Side-chain replacements in a minibinder against a Pseudoalteromonas orphan protein

Target, an orphan protein from Pseudoalteromonas (possibly one domain of it): MSSDKNILNLTNSEMTVLISALALAESRYISDIQLFEANLDLSSIPQPEFTKALISYKERLSICESLSQKLINLPMTLKASK

Starting design, an 83-residue minibinder: DIEELKEAIKYLKKLIEELEESDDQETKNFGKVLKKNVKFSEEAVEELEESEDEDDEEARAQIANLYKQSINMLIDAAIWLKQ

Predicted starting complex, target first:
């Protein structure tokens, strides 16, 4: 059932794989955003559907960056709570 | 252990420099992402060294090995991307 936050138990291997997978995803989103922005810069009139898609990609990138930071910091966060 | 983690970070930083020098924009962008990840890992090394006299040596080794494993996965990804 839904809640404000999800709880997930990760093995060490799952955590490290996720960190590398998120790094690849971040790189891809950055590259897609750069390409998308270059196409908008060539247009003098913004296209609303393209602008909406660009915002969505930037939100996905931000989520990936936040999650990556949480995972990388997790071992030290747990150490501090002991 | 921390020394092995430091060596892995050093090697990954070398790969990051190579990625950022690439003609391919996707490759450069991956280098930028890895640079952020390395920064957080370097902060972890500093914290582990600052707590040396406070922590159980086994616990510190386990945390250092976890960060080393993460860095090695990033190294593998960087090597794969350069192919």

The site was largely helical, spanning target residues Asn12 to Gln34 and Glu65 to Lys79. The binder met it with its second and third helices and the loop between them. All structures and binding outcomes here were computed, and none was measured experimentally. Each candidate was made from, and compared with, the best design so far. Every replacement was in the binder.

The first candidate carried Leu48 to Ala. Predicted affinity worsened greatly. In the second helix, leucine had packed against target Met76 and Lys79, whereas alanine only grazed Met76. Binder Asp55 also lost its salt bridge to Lys79. A methyl group was probably too short to fill this space, and leucine was kept.

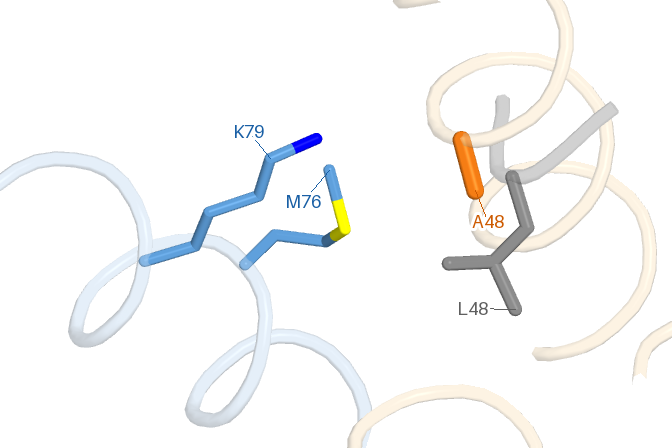
Leu48 to Ala beside target Met76 and Lys79, with the old side chain gray, the new one orange and target residues blue. Only one of the repeated predictions is pictured each time, with dashes for its possible hydrogen bonds; the text counts only contacts that most of the models share.

Against the best design so far, Asn29 to Asp was predicted to bind far worse. This second-helix asparagine had rested on target Ile30 and hydrogen-bonded to Ser31 and Gln34. Aspartate has a similar shape but is charged and cannot donate a side-chain hydrogen bond. That may have mattered, although the candidate could not be placed reliably on the target. It was dropped.

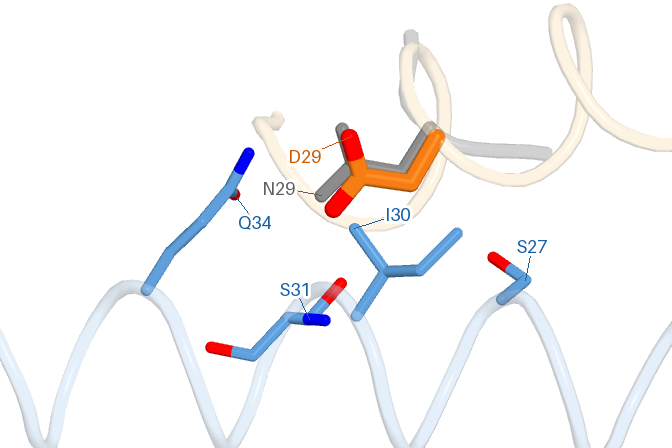
Asn29 to Asp, overlaid on the earlier design's pose, with target Ser27, Ile30, Ser31 and Gln34.

Leu74 to Ala, in the third helix, gave a weaker predicted binder. Leucine had lain against target Ser20, while alanine made no lasting contact. A new salt bridge from binder Lys36 to target Glu26 apparently did not make up for the lost packing, and leucine stayed.

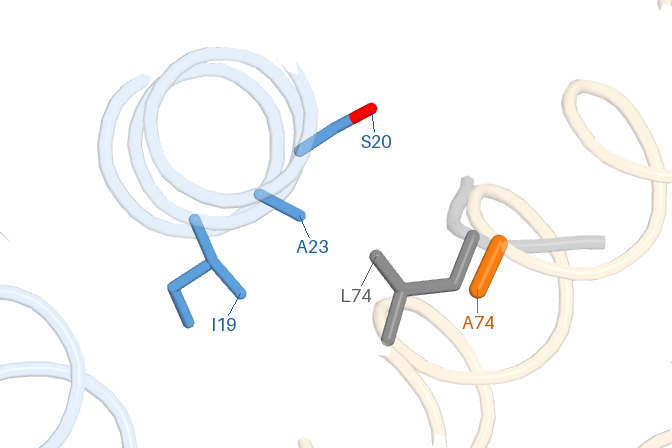
Leu74 to Ala near target Ile19, Ser20 and Ala23.

With Phe40 to His, in the second helix, predicted affinity was roughly maintained. Both rings packed against target Gln69 and Ile72, suggesting that this spot tolerated a more polar side chain. The replacement was not carried forward.

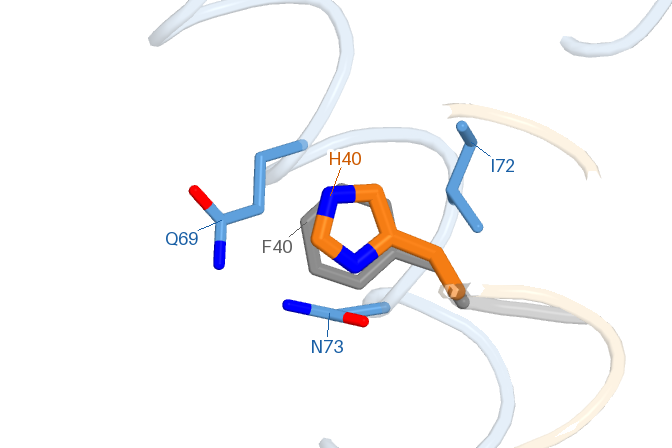
Phe40 to His with target Gln69, Ile72 and Asn73.

Compared with the best design so far, Ala59 to Glu was predicted to bind better. This third-helix alanine had made no consistent contact. Glutamate lay along target Lys79 and formed a salt bridge with Lys82, although binder Leu48 lost touch with Lys79. A long acidic side chain plausibly suited this lysine-bearing end of the site, and Glu59 was adopted.

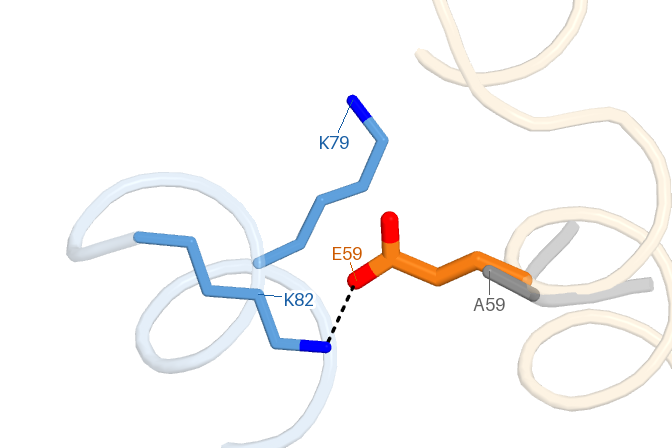
Ala59 to Glu beside target Lys79 and Lys82.

Asp55 to Gln together with Ala77 to Leu left the binder weaker in the prediction. Loop residue Asp55 had no stable contact in this design, while glutamine packed against and hydrogen-bonded to target Lys79. In the third helix, Ala77 had brushed target Ser20, and leucine reached Leu24. However, binder Phe30 lost its packing on Leu24, and binder Glu26 its backbone hydrogen bond to target Ser27. The leucine may have crowded that patch, but the two effects were not separated. Neither replacement was kept.

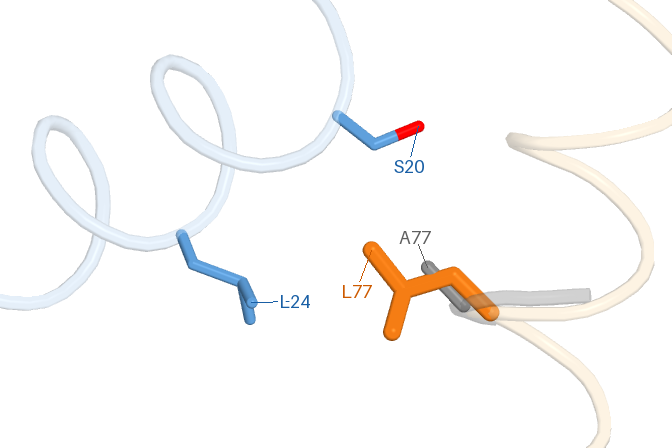
Ala77 to Leu with target Ser20 and Leu24.

The next candidate combined Phe40 to Gln with Met73 to Leu. Predicted affinity improved. Glutamine preserved the packing on target Gln69 and Ile72, again suggesting tolerance of polarity. In the third helix, methionine had touched target Val17 and Ser20, whereas leucine covered Thr16 and Val17, whose branched side chains may suit a compact aliphatic partner. Binder Leu48 also regained contact with target Lys79. Both replacements were carried forward, with neither credited alone.

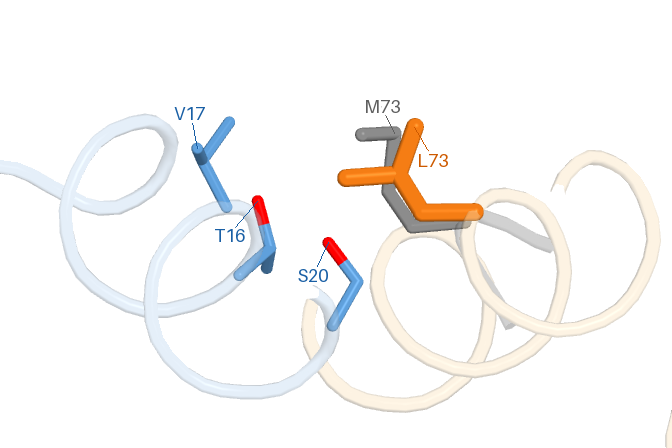
Met73 to Leu among target Thr16, Val17 and Ser20.

Relative to the best design so far, Ile63 to Lys was predicted to bind much worse. This third-helix isoleucine had packed against target Pro75 and Lys79. The candidate had no trustworthy modelled position, but a positive charge would be expected to fit poorly between a proline and another lysine. Isoleucine was retained.

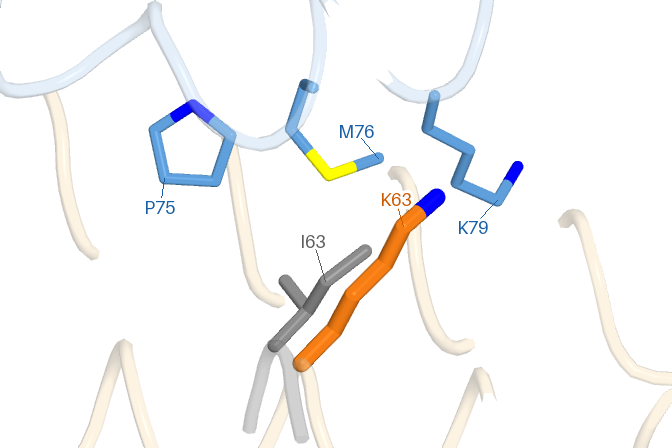
Ile63 to Lys, superimposed on the earlier design's pose, with target Pro75, Met76 and Lys79.

Glu59 to Asp with Leu66 to Met produced a weaker predicted binder. Aspartate kept the salt bridge to target Lys82, and methionine, in the third helix, kept leucine's packing on target Asn12, Met15 and Pro75. Binder Ser70 lost contact with target Thr16, while binder Glu26 gained a salt bridge to target Arg28. These contacts did not clearly explain the decline, and the pair was discarded.

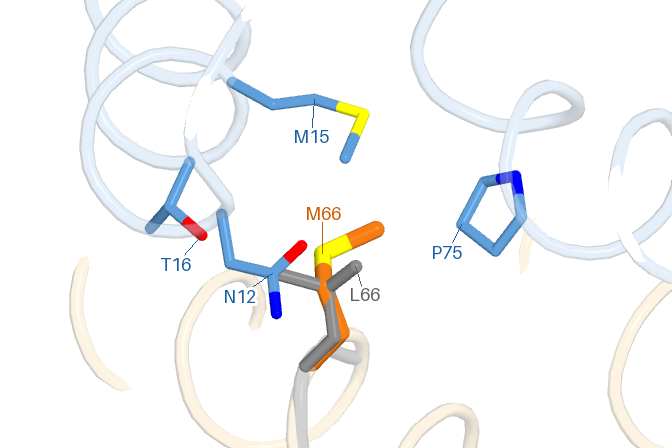
Leu66 to Met with target Asn12, Met15, Thr16 and Pro75.

Glu59 to Met was then paired with Ile63 to Met. Predicted affinity fell sharply. Met59 lay against target Lys79 and Lys82 but could not form the salt bridge. Met63 added target Met76 to isoleucine's contacts, while binder Leu48 lost its hold on Lys79. The missing charge, the loss of a rigid branched side chain, or both could have been responsible. Neither replacement was adopted.

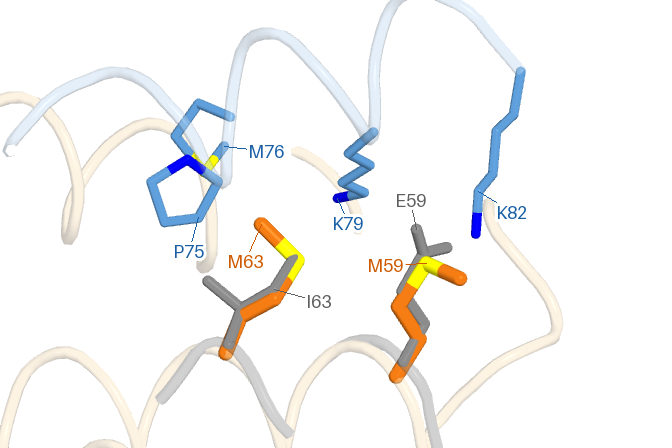
Ile63 to Met and Glu59 to Met with target Pro75, Met76, Lys79 and Lys82.

Against the best design so far, Phe30 to His with Leu73 to Tyr was predicted to bind far worse. In the second helix, phenylalanine had covered target Ala23, Leu24 and Ser27, whereas histidine packed against and hydrogen-bonded to Ser27 alone. Tyr73 left target Thr16 and Val17 for Met15 and Ile19. The binder shifted, its Glu47 and Leu48 coming away from target Met76 and its Gln40 from target Ile72. Less nonpolar cover at position 30 or excess bulk at 73 may have caused this, and both were rejected.

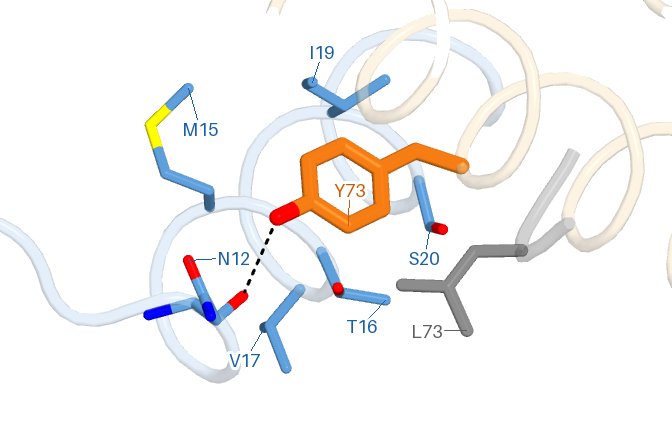
Leu73 to Tyr with target Asn12, Met15, Thr16, Val17, Ile19 and Ser20.

Asp55 to Ile left the binder weaker by prediction. In this design the aspartate both packed against target Lys79 and formed a salt bridge with it, while isoleucine kept only the packing. Binder Leu48 and Ser51 also lost their contacts with Lys79, and Glu59 its salt bridge to target Lys82. The loop's negative charge probably helped organize this lysine pair, and aspartate was kept.

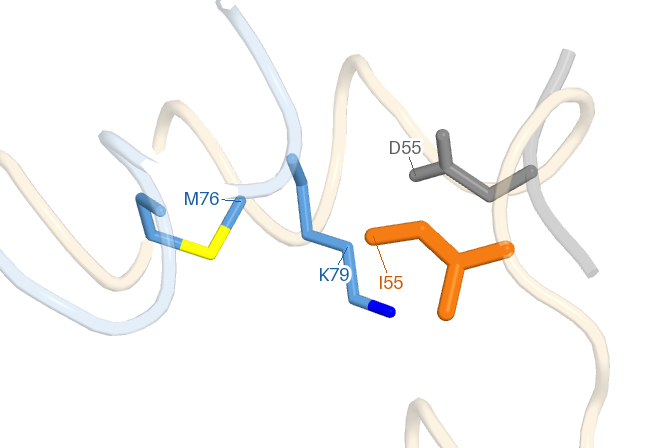
Asp55 to Ile beside target Met76 and Lys79.

Another candidate carried Val33 to Arg and Glu47 to Leu, both in the second helix. Predicted affinity worsened markedly. Valine had nestled against target Ala23, Glu26 and Ser27. Arginine gave up Ser27 but gained a salt bridge to target Glu26 and a hydrogen bond to Ser68. Leu47 packed on target Met76, as glutamate had, and binder Gln40 lost contact with target Gln69. The contacts offered no clear reason for so large a drop, though burying arginine in valine's place may have been costly. The pair was dropped.

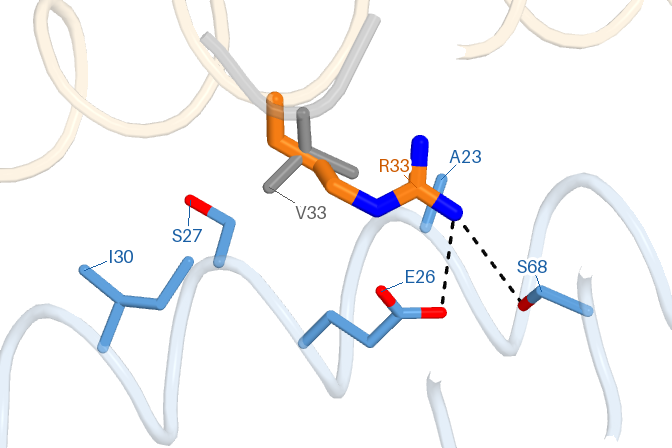
Val33 to Arg with target Ala23, Glu26, Ser27, Ile30 and Ser68.

Compared with the best design so far, Leu48 to Met with Ile63 to Val was predicted to bind much worse. Methionine still touched target Met76 and valine still touched Pro75, but both lost contact with Lys79. This suggested that shape mattered here as well as hydrophobicity, although neither replacement was tested alone. Both were discarded.

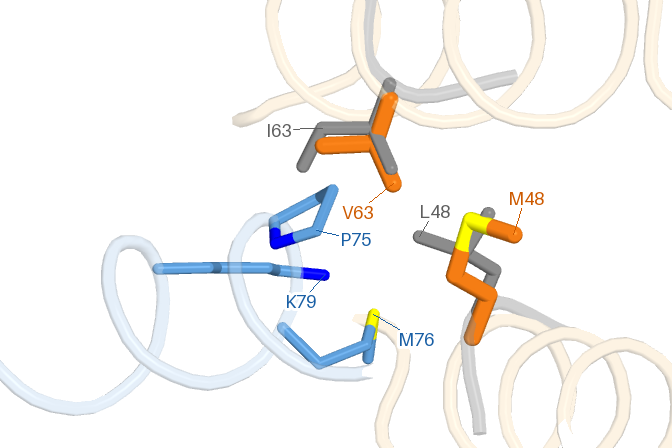
Ile63 to Val and Leu48 to Met with target Pro75, Met76 and Lys79.

Phe30 to Tyr with Leu66 to Tyr made a stronger predicted binder. Tyr30 preserved the packing on target Ala23, Leu24 and Ser27 and the backbone hydrogen bond to Ser27. Tyr66 kept leucine's contacts, added target Thr16 and hydrogen-bonded to the backbone of Leu71. Elsewhere, binder Gln40 gained a hydrogen bond to target Asn73, binder Glu26 a salt bridge to target Arg28, and binder Ala44 packing on target Met76. The broad ring and hydroxyl of Tyr66 offered a plausible explanation, but its effect was not isolated. Both tyrosines were carried forward.

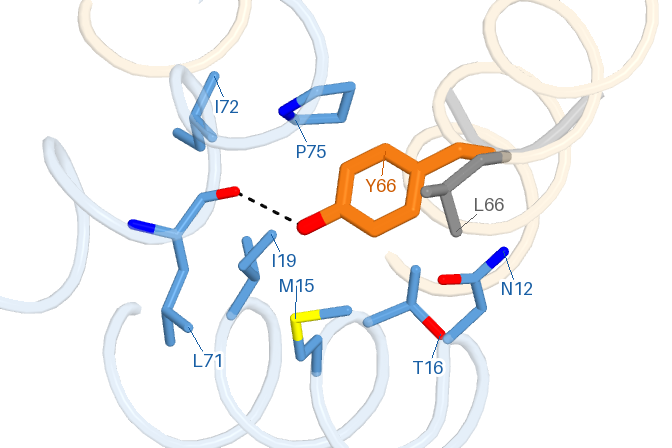
Leu66 to Tyr with target Asn12, Met15, Thr16, Ile19, Leu71, Ile72 and Pro75.

With Tyr30 to Leu and Lys36 to Asn, predicted affinity worsened greatly. Leucine reached the same target residues as tyrosine. In the second helix, however, Lys36 had formed a salt bridge with target Glu65, whereas asparagine merely grazed target Gln69. The binder moved, and its Gln40 came off target Gln69 and Ile72. The lost charge pair may have been an anchor, though removing the ring could also have contributed. Neither replacement was kept.

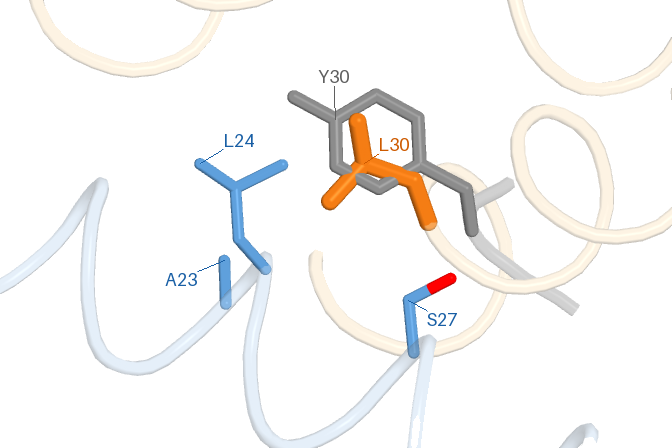
Tyr30 to Leu against target Ala23, Leu24 and Ser27.

Relative to the best design so far, Lys36 to Gln with Leu73 to Trp was predicted to bind far worse. Glutamine likewise forfeited the salt bridge and hardly reached target Gln69. Tryptophan left target Thr16 and Val17 to pack on Asn12, Met15, Ile19 and Pro75, hydrogen-bonding to Asn12. The binder again moved, losing hydrogen bonds from its Asn29 to target Gln34 and from its Tyr30 to the target at Ser27. Either the missing charge or the large ring could have displaced it, and the pair was rejected.

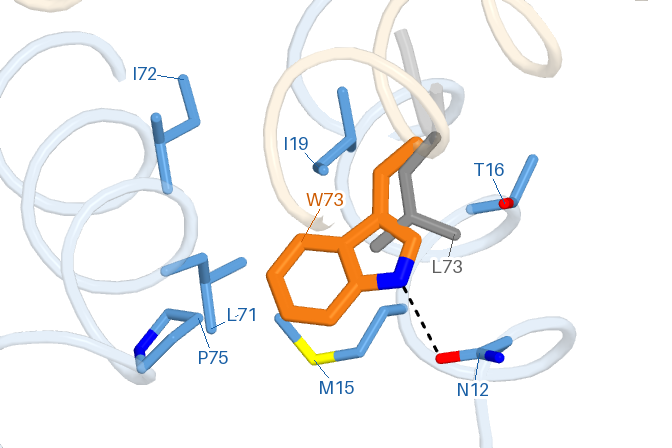
Leu73 to Trp, with the old binder overlaid on the new pose, beside target Asn12, Met15, Thr16, Ile19, Leu71, Ile72 and Pro75.

The best design overall carried Phe30 to Tyr, Phe40 to Gln, Ala59 to Glu, Leu66 to Tyr and Met73 to Leu. It was predicted to bind far better than the starting design, with a confidently modelled interface.

Final design: DIEELKEAIKYLKKLIEELEESDDQETKNYGKVLKKNVKQSEEAVEELEESEDEDDEEERAQIANYYKQSINLLIDAAIWLKQ

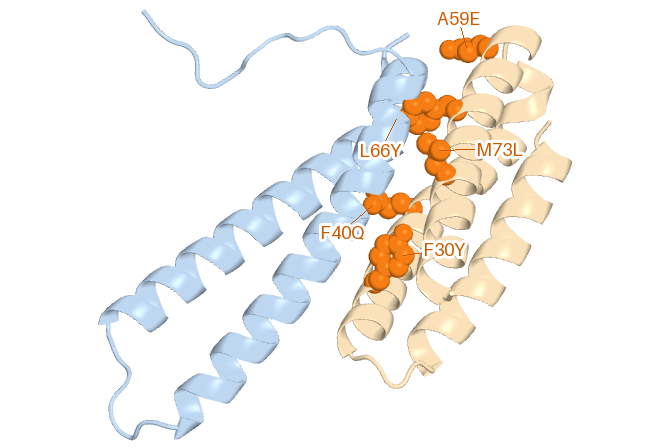
The whole final complex, with the target pale blue, the binder pale orange and side chains that differ from the start as orange spheres.

Around target Pro75, Met76, Lys79 and Lys82, the predictions favored branched hydrophobic binder residues, Leu48 and Ile63, flanked by acidic Asp55 and Glu59. Elsewhere, single replacements supported the binder's neutral Asn29 facing target Ser31 and Gln34, and its Leu74 over target Ser20. Evidence from paired replacements favored, less certainly, a binder with tyrosine or phenylalanine at position 30, compact valine at 33, lysine at 36 opposite target Glu65, tyrosine at 66 near target Met15 and Pro75, and leucine at 73 over target Thr16 and Val17. Binder position 40 accepted polar side chains.

The predictions disfavored trimming binder Leu48 or Leu74 to alanine, placing aspartate at 29 or lysine at 63, and removing the charge at 55. Candidates with large aromatics at 73, or neutral residues at 36 or 59 in place of the charged ones, also fared poorly. Added contacts did not by themselves improve predicted binding, particularly when established ones were lost.